Engineer: The target is the XRE family transcriptional regulator from Lactococcus, possibly a single domain of it, and the binder is an antibody Fv. I number each chain sequentially from its first residue.

Target: MMLKDRLKISRINANLTQKQMATLLNISQPYYAKWESGERNPKGDNIQKLSEILNVSPDYLQGRDDGLEDIIEVLKEKTLSEEDKQEIIALLNTYLTNK

Starting VH and VL: VH: DVQLQESGPSLVKPSQTLSLTCSVTGDSTTSEQISWIRKFPGNRLEYMGYVLDDGTTGYNPSLKSRISITRDTSKNQYYLDLNSVTTEDTATYYCANMFFDYWGQGTLVTVSA VL: DIVLTQSPATLSVTPGNSVSLSCRASQSVNNFLHWYQQKSHESPRLLIKFTSRLESGIPSRFSGSGSGTDFTLSINSVETEDFGMYFCQQNYDKPVTFGGGTKLEIK

Backbone model:
Amino acid sequence: MMLKDRLKISRINANLTQKQMATLLNISQPYYAKWESGERNPKGDNIQKLSEILNVSPDYLQGRDDGLEDIIEVLKEKTLSEEDKQEIIALLNTYLTNK
Amino acid sequence: DVQLQESGPSLVKPSQTLSLTCSVTGDSTTSEQISWIRKFPGNRLEYMGYVLDDGTTGYNPSLKSRISITRDTSKNQYYLDLNSVTTEDTATYYCANMFFDYWGQGTLVTVSA
Amino acid sequence: DIVLTQSPATLSVTPGNSVSLSCRASQSVNNFLHWYQQKSHESPRLLIKFTSRLESGIPSRFSGSGSGTDFTLSINSVETEDFGMYFCQQNYDKPVTFGGGTKLEIK
Repeated sequence: MMLKDRLKISRINANLTQKQMATLLNISQPYYAKWESGERNPKGDNIQKLSEILNVSPDYLQGRDDGLEDIIEVLKEKTLSEEDKQEIIALLNTYLTNK
Repeated sequence: DVQLQESGPSLVKPSQTLSLTCSVTGDSTTSEQISWIRKFPGNRLEYMGYVLDDGTTGYNPSLKSRISITRDTSKNQYYLDLNSVTTEDTATYYCANMFFDYWGQGTLVTVSA
Repeated sequence: DIVLTQSPATLSVTPGNSVSLSCRASQSVNNFLHWYQQKSHESPRLLIKFTSRLESGIPSRFSGSGSGTDFTLSINSVETEDFGMYFCQQNYDKPVTFGGGTKLEIK
């Protein structure tokens, strides 16, 4: 997932419009929109401020997360019973212990 | 790091235009936004406005048509023009980056006949 | 405009004691309230962002709290380098506004 996509997802998850983001950043809405379209990339300092506004890690926005979020996404796509969840936990514990 | 430095005249006569320059240096020679803030005698701070690296601006409505903020990308310099000044415009003027974590040292401008 | 009212205007403290500075907003600014220190002949310095997040390089004796309209900057065990002006600032709604400041001075 590219920065522009992670930025958009994070904004939507925070229930913020692009206009609200622009106000919080003290920029114009069209200027912010260029970050979400990929026409421009925010600089490193802006990535830090974006992460603070959106309450996500800077590493997530930059695609440098540890990869656990991909695993969580896969699990969320499934309808899991409590029994299924306990079995998955047991399998993870077995794998990590014998690794 | 970004470093900012204000320069310009320290004395301006009423009805003239106050013109200041912010010079920006550091890791990146281009800032995405430069803002101007002023501090009046008595320690009141007023946000004046910004210019973005694409040239668009946003001004405090209290300054309306008196203010102009511009930039010269080739010199990495940013300019404040405040028209028709009065003694009430006497203040220390600062430039700052987008999130106000870097400020210039400030320059005192006195408006006096 | 969102008005930020800081109190007290002046606060006298003996080094080693703790203090709290108040900032009240005329309407909710959610958590988009930031704190700055300005010592004599210096530029403002960002201390606290988003109500309670300590800026890098700022001593842990500084902390922030509050939400909505009522915010507090606390300094635990004030040191001599802490004397100066303190301002709150909001960026929740345009235009950006600052509080009137609190002067922290030696008792």

Analyst: Every structure and every effect on binding here is computed, with the effects read from how a structure prediction model scores the interface; nothing was measured.

Engineer: First, VH Ser35Thr + Asp54Ala + Phe99Trp. In the parent, Ser35 in CDR-H1 only grazes the target's Asn26. Asp54 in CDR-H2 lies against Tyr31 and forms a salt bridge with Lys34, and Phe99 in CDR-H3 packs on Leu25, Asn46 and Lys49. What's this mutant likely to do to binding?

Analyst: Likely diminish it, by a plain margin, so the parent stays. The mutant's interface isn't placed reliably enough to list new contacts. Alanine has no charge to offer Lys34, which may contribute, but three mutations came together and none can be singled out.

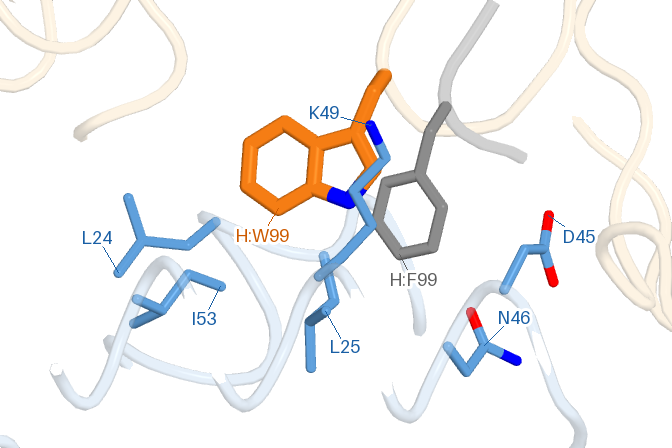
Close-up of VH Phe99Trp, old side chain in gray, new one in orange and target residues in blue, including Leu25, Asn46 and Lys49. These views use one predicted model apiece and draw its polar contacts as dashes; the discussion ignores those that don't recur across predictions.

Engineer: Next, VH Asp53Pro alone. Asp53, in CDR-H2, packs on Tyr31, hydrogen-bonds to it and forms a salt bridge with Arg40. Is binding to the target preserved in the mutant?

Analyst: No, it's predicted to be reduced, again plainly. No trustworthy pose comes with the mutant. Proline is uncharged and can't answer Arg40 as aspartate does, which is probably part of the loss. The parent is unchanged.

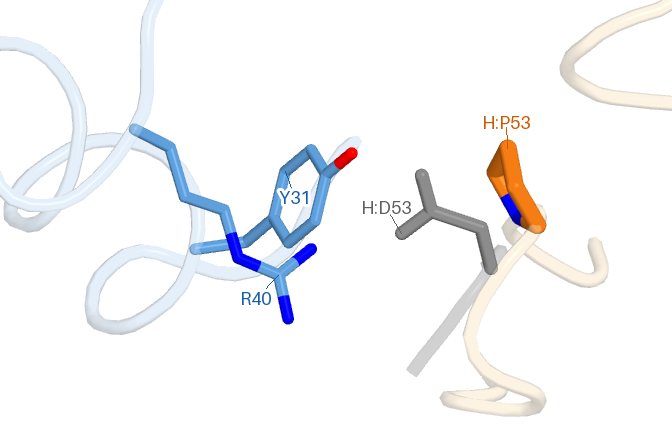
Close-up of VH Asp53Pro with the target's Tyr31 and Arg40.

Engineer: Now VH Thr29Ser + Thr30Gln + Leu52Met. Thr29 has no steady contact, Thr30 hydrogen-bonds to the target's Lys43 through its own backbone, and Leu52 in CDR-H2 packs on Ile27 and Tyr31. Claim: this mutant is a better binder than the parent. Agree or disagree?

Analyst: Agree, it's predicted to bind better, by a plain margin. Ser29 now rests on Lys43, Gln30 hydrogen-bonds to Asp45, and Met52 keeps both of leucine's neighbours. Nearby, VH Glu32 gains packing and a hydrogen bond with Tyr31, while VL Arg53 loses its bond to the backbone of Glu52. The added polar contacts around CDR-H1 may help, but the three mutations can't be separated. All three carry forward into the new parent.

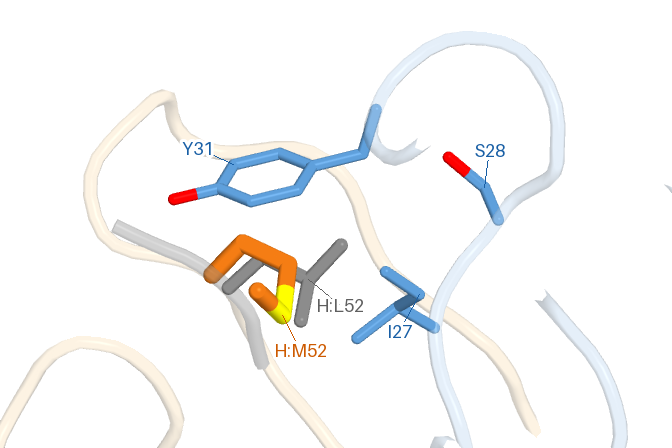
Close-up of VH Leu52Met with the target's Ile27, Ser28 and Tyr31.

Engineer: On that parent, VH Tyr50Arg. Tyr50, in CDR-H2, packs on Asn26 and Ile27, and its side chain hydrogen-bonds to the backbone of Ser28. How does the mutation alter the way the binder recognises the target?

Analyst: Recognition is predicted to worsen, and by a lot. The model offers no dependable placement for Arg50. Arginine brings a positive charge and gives up the aromatic ring that covered Ile27, a likely reason for the drop. Tyr50 stays.

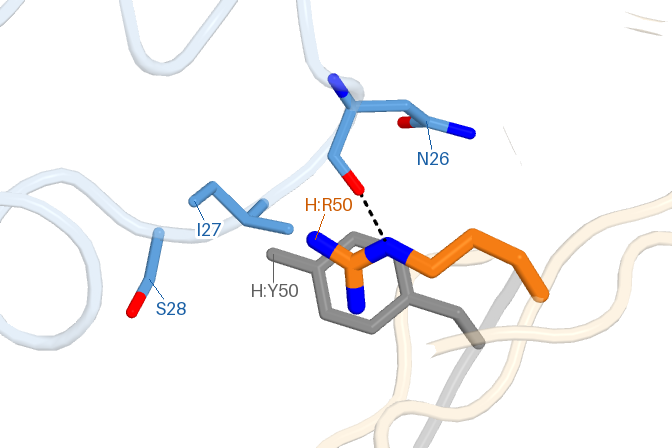
Close-up of VH Tyr50Arg with the target's Asn26, Ile27 and Ser28.

Engineer: Over to the light chain: VL Phe50Tyr. Phe50, in CDR-L2, packs on Glu52 and Ile53. What's this mutation likely to do to binding?

Analyst: Likely enhance it, by a plain margin. Tyr50 packs on the same two residues, and the one listed change elsewhere is a loss, VH Ser29 leaving Lys43. So the contacts don't account for the gain. Tyrosine keeps the ring and adds a polar hydroxyl, which may suit a site where Glu52 sits beside Ile53. VL Phe50Tyr joins the parent.

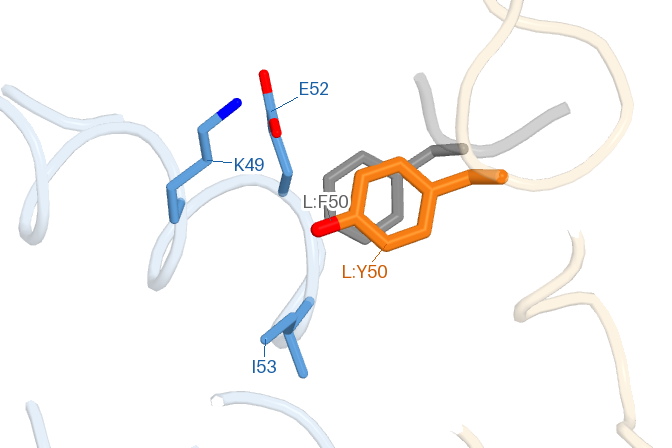
Close-up of VL Phe50Tyr with the target's Lys49, Glu52 and Ile53.

Engineer: Another triple: VH Gln33Leu + Phe99Trp with VL Lys94Tyr. The side chain of Gln33 in CDR-H1 hydrogen-bonds to the backbone of Asn26, Phe99 still packs on Leu25, Asn46 and Lys49, and VL Lys94 in CDR-L3 packs on Thr23. Is binding to the target preserved?

Analyst: No, it's predicted to be much reduced. The new side chains can't be placed with confidence. Leucine can't form the hydrogen bond that Gln33 makes, a plausible cost, though the blame can't be divided among the three. The parent holds.

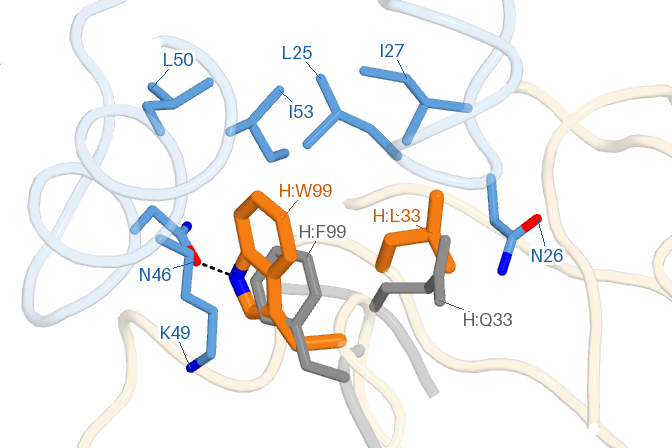
Close-up of VH Phe99Trp and Gln33Leu with target residues including Leu25, Asn26, Asn46 and Lys49.

Engineer: VL Asp93Glu, then. Asp93, in CDR-L3, makes only slight contact with Thr23. Claim: the mutant is a better binder than the parent. Agree or disagree?

Analyst: Disagree; it's predicted to be about equal. Glu93 touches Thr23 just as lightly. A few contacts shift elsewhere: VH Ser29 returns to Lys43, for example, while VH Met98 leaves Leu25. Glutamate has the same charge and is only slightly longer, so little change is reasonable at the interface's edge. The mutation isn't carried forward.

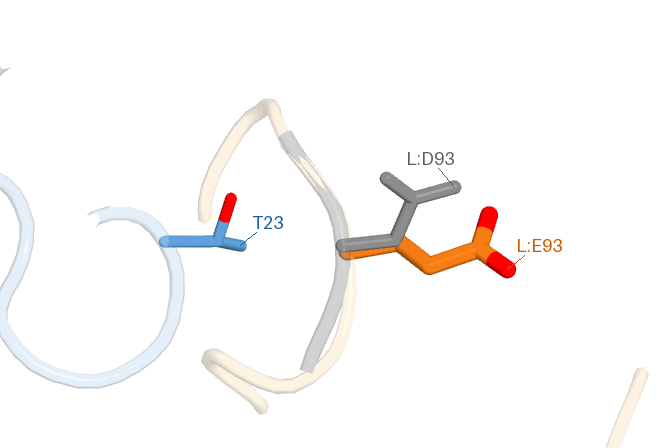
Close-up of VL Asp93Glu with the target's Thr23.

Engineer: VH Tyr50Lys + Met98Leu with VL Lys94Arg. Tyr50 has the contacts I described before, Met98 in CDR-H3 packs on Leu25 and Asn46, and VL Lys94 packs on Thr23. How does this alter the way the binder recognises the target?

Analyst: Recognition is predicted to worsen greatly. There's no reliable pose to read. Lysine at VH 50 swaps the ring for a positive charge, much as arginine did, so it's a reasonable suspect. The other two mutations are milder in character, but this mutant doesn't clear them. The parent remains.

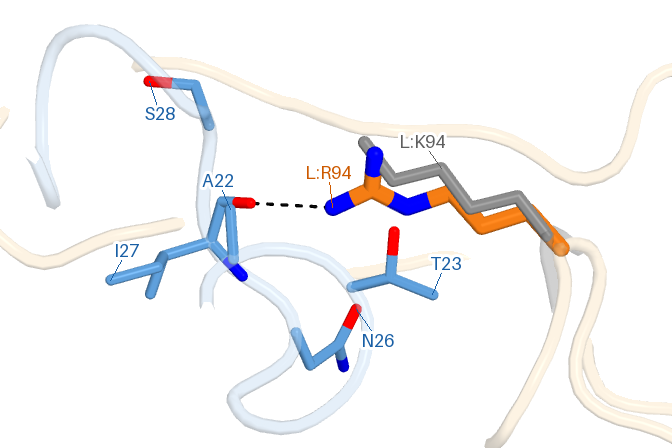
Close-up of VL Lys94Arg with target residues including Thr23, Asn26 and Ile27.

Engineer: What if VH 50 stays aromatic? Tyr50Trp replaces the side chain that covers Asn26 and Ile27 and bonds to the backbone of Ser28. What's it likely to do to binding?

Analyst: Likely diminish it, plainly, though less drastically than arginine. Trp50 is placed clearly: it packs on Asn26, Ile27 and Ser28 and hydrogen-bonds to both the side chain and the backbone of Asn26. The bond to Ser28 is gone, and VH Glu32 no longer packs on Tyr31. Tryptophan's extra bulk may disturb the fit, but the local contacts alone wouldn't have foretold a loss. Tyr50 stays.

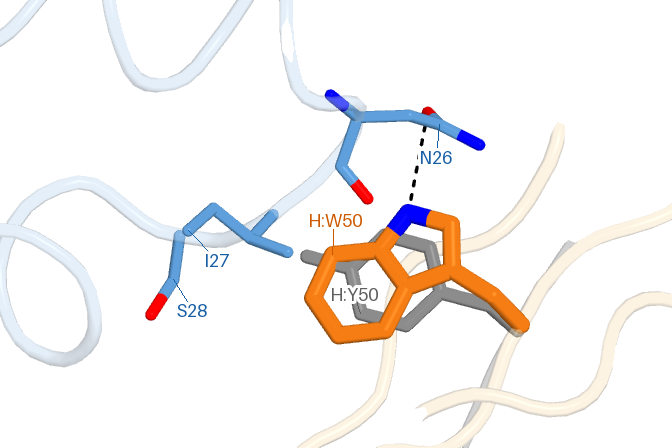
Close-up of VH Tyr50Trp with the target's Asn26, Ile27 and Ser28.

Engineer: VH Gln30Thr + Gln33Tyr with VL Phe32Tyr. In the current parent Gln30 only skims Asp45, Gln33 bonds to the backbone of Asn26, and VL Phe32 in CDR-L1 packs on Leu24 and Ile53. Is binding to the target preserved?

Analyst: No, it's predicted to be much reduced. Thr30 has no steady contact. Tyr33 keeps the backbone bond, adds one to the Asn26 side chain and packs on Asn26 and Ile27. VL Tyr32 keeps Leu24 but loses Ile53, and VH Asp53 loses a salt bridge with Lys43. That lost charge pairing may matter, yet the mutant can't show which mutation is responsible. The parent is unchanged.

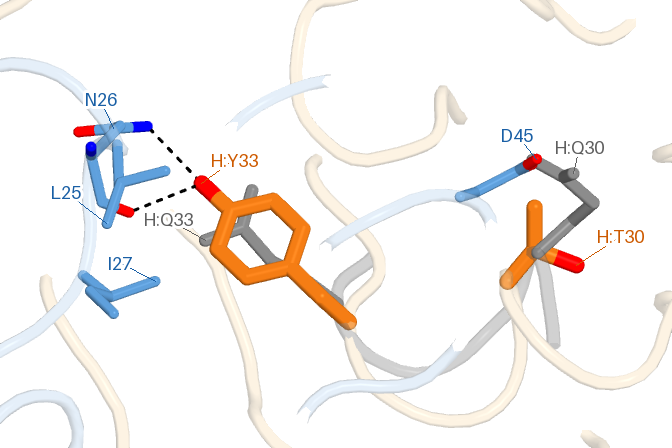
Close-up of VH Gln33Tyr and Gln30Thr with the target's Leu25, Asn26, Ile27 and Asp45.

Engineer: VH Tyr50Thr keeps a hydroxyl but drops the ring that packs on Asn26 and Ile27. Claim: it's a better binder than the parent. Agree or disagree?

Analyst: Disagree; it's predicted to bind far worse. Thr50 has no confidently modelled position. Threonine is much smaller and has no ring, so it probably leaves Ile27 poorly covered. The parent keeps Tyr50.

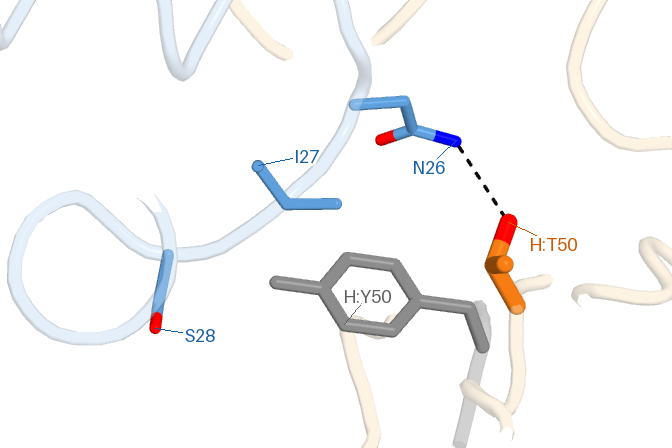
Close-up of VH Tyr50Thr with the target's Asn26, Ile27 and Ser28.

Engineer: VH Phe99Leu, by itself. Phe99 packs on Leu25, Asn46 and Lys49. How does the mutation alter the way the binder recognises the target?

Analyst: Recognition is predicted to improve, by a large margin. Leu99 still packs on Leu25 and Lys49 but gives up Asn46. Meanwhile VH Glu32 gains packing and a hydrogen bond with Trp35, plus a bond to the backbone of Lys43. A smaller nonpolar side chain may allow a better overall fit while still covering Leu25. Phe99Leu enters the parent.

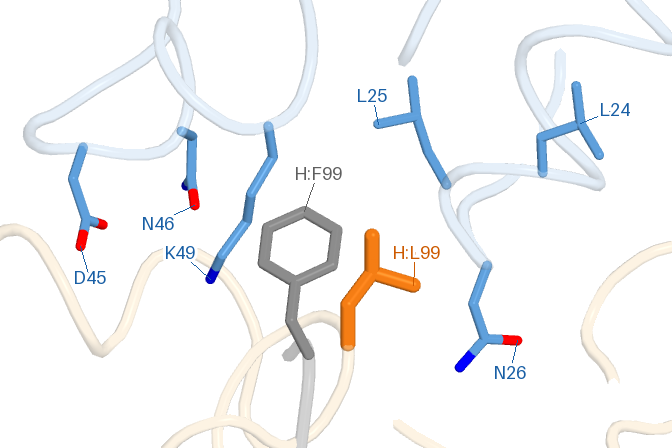
Close-up of VH Phe99Leu with target residues including Leu25, Asn46 and Lys49.

Engineer: On that parent, VL Tyr92Arg. Tyr92, in CDR-L3, lightly brushes Thr23 and Leu24. What's the mutation likely to do to binding?

Analyst: Likely nothing much; the prediction is about level. Arg92 brushes the same two residues, and VL Lys94 gains a hydrogen bond to the backbone of Ile27. A side chain with so little contact probably has little to lose. The parent stays as it is.

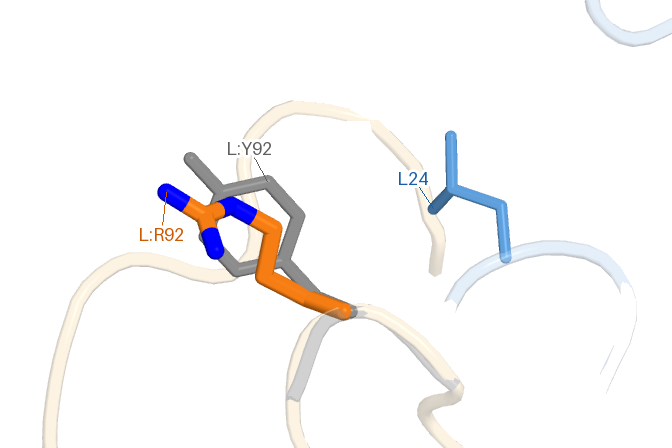
Close-up of VL Tyr92Arg with the target's Leu24.

Engineer: VH Asp101Lys reverses a charge in CDR-H3. Asp101 forms a salt bridge with the target's Lys49, although it also sits near Asp45, a like charge. Is binding to the target preserved?

Analyst: No, it's predicted to be much reduced. Lys101 has no steady contact. Met98 picks up Leu25 and Lys49 but leaves Ile27, and Glu32 loses Trp35. Lysine would repel the target's Lys49 where aspartate attracts it, the likeliest reason for the loss. Asp101 stays.

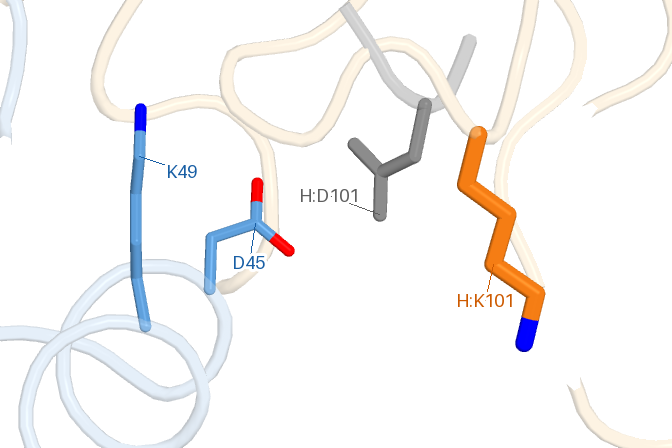
Close-up of VH Asp101Lys with the target's Asp45 and Lys49.

Engineer: Back to the light chain with VL Tyr92Leu, at the position that just brushes Thr23 and Leu24. Claim: it's a better binder than the parent. Agree or disagree?

Analyst: Disagree; it's predicted to be about equal. Leu92 makes the same faint contacts, and nothing else shifts. Like arginine, leucine changes the chemistry at a spot that seems to carry little of the binding. It isn't carried forward.

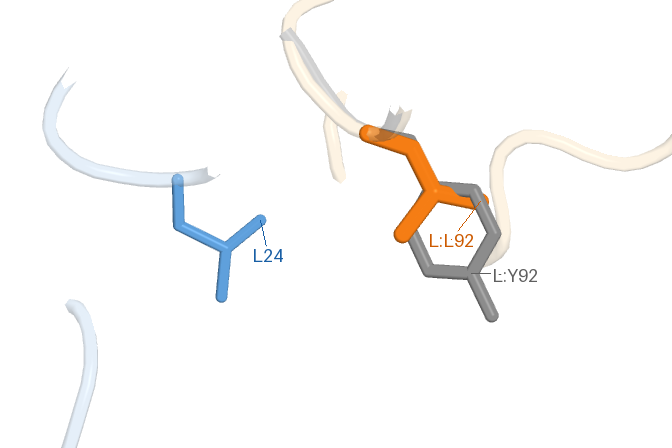
Close-up of VL Tyr92Leu with the target's Leu24.

Engineer: VH Met52Asn + Asp54Trp with VL Phe32Leu. Met52 packs on Ile27 and Tyr31, Asp54 packs on Tyr31 and pairs with Lys34, and VL Phe32 packs on Leu24. How does this alter the way the binder recognises the target?

Analyst: Recognition is predicted to worsen greatly, with no confident pose for the new side chains. Asparagine is polar where methionine covered nonpolar surface, and tryptophan lacks the charge that pairs with Lys34. Either could contribute, but the mutations aren't separated. The parent survives.

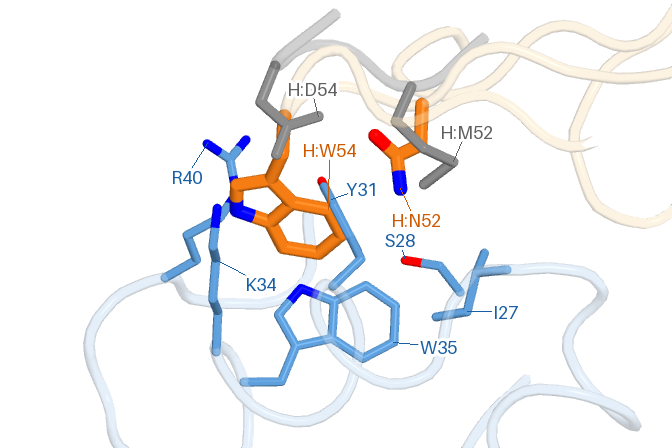
Close-up of VH Asp54Trp and Met52Asn, laid onto the earlier design's pose, with target residues including Ile27, Tyr31 and Lys34.

Engineer: So which design stands at the end?

Analyst: The parent carrying VH Thr29Ser + Thr30Gln + Leu52Met + Phe99Leu and VL Phe50Tyr. It's predicted to bind far better than the start, with a confidently modelled interface.

Final VH and VL: VH: DVQLQESGPSLVKPSQTLSLTCSVTGDSSQSEQISWIRKFPGNRLEYMGYVMDDGTTGYNPSLKSRISITRDTSKNQYYLDLNSVTTEDTATYYCANMLFDYWGQGTLVTVSA VL: DIVLTQSPATLSVTPGNSVSLSCRASQSVNNFLHWYQQKSHESPRLLIKYTSRLESGIPSRFSGSGSGTDFTLSINSVETEDFGMYFCQQNYDKPVTFGGGTKLEIK

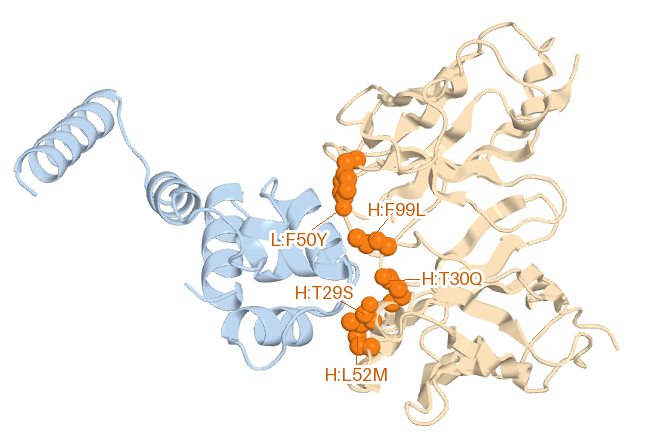
The whole final complex, target in pale blue and binder in pale orange, with the side chains that differ from the start as orange spheres.

Engineer: What does this target want from a binder?

Analyst: The predictions favor an acidic heavy chain facing a basic patch. VH Asp53 pairs with Arg40 and Lys43, Asp54 with Lys34, and Asp101 with Lys49. Losing the charge at 53 or reversing it at 101 is costly in single mutants; at 54 the evidence comes only from combinations. Glu32 bonds to Tyr31, Trp35 and Asn46, but was never mutated.

Beside that patch, VH 50 wants tyrosine: arginine, threonine and even tryptophan each lose alone, and lysine loses in company. VH 99 favors a nonpolar side chain of moderate size, with leucine well ahead of phenylalanine. Tryptophan there appears only in losing triples, so it's suspect rather than excluded. Methionine at VH 52 suits Ile27 and Tyr31, though its gain is shared with Ser29 and Gln30. Keeping glutamine at VH 33 is the cautious choice, since both replacements lost in combinations.

On the light chain, tyrosine at VL 50 is favored over phenylalanine beside Glu52 and Ile53. VL Phe32 covers Leu24, and Lys94 covers Thr23; their replacements lost only in groups, so those needs are less certain. VL 92 and 93 tolerated the changes tried and look like freer positions. Above all, avoid placing positive charge against the target's lysines, or trading the tyrosine at VH 50 for more bulk, less bulk or charge.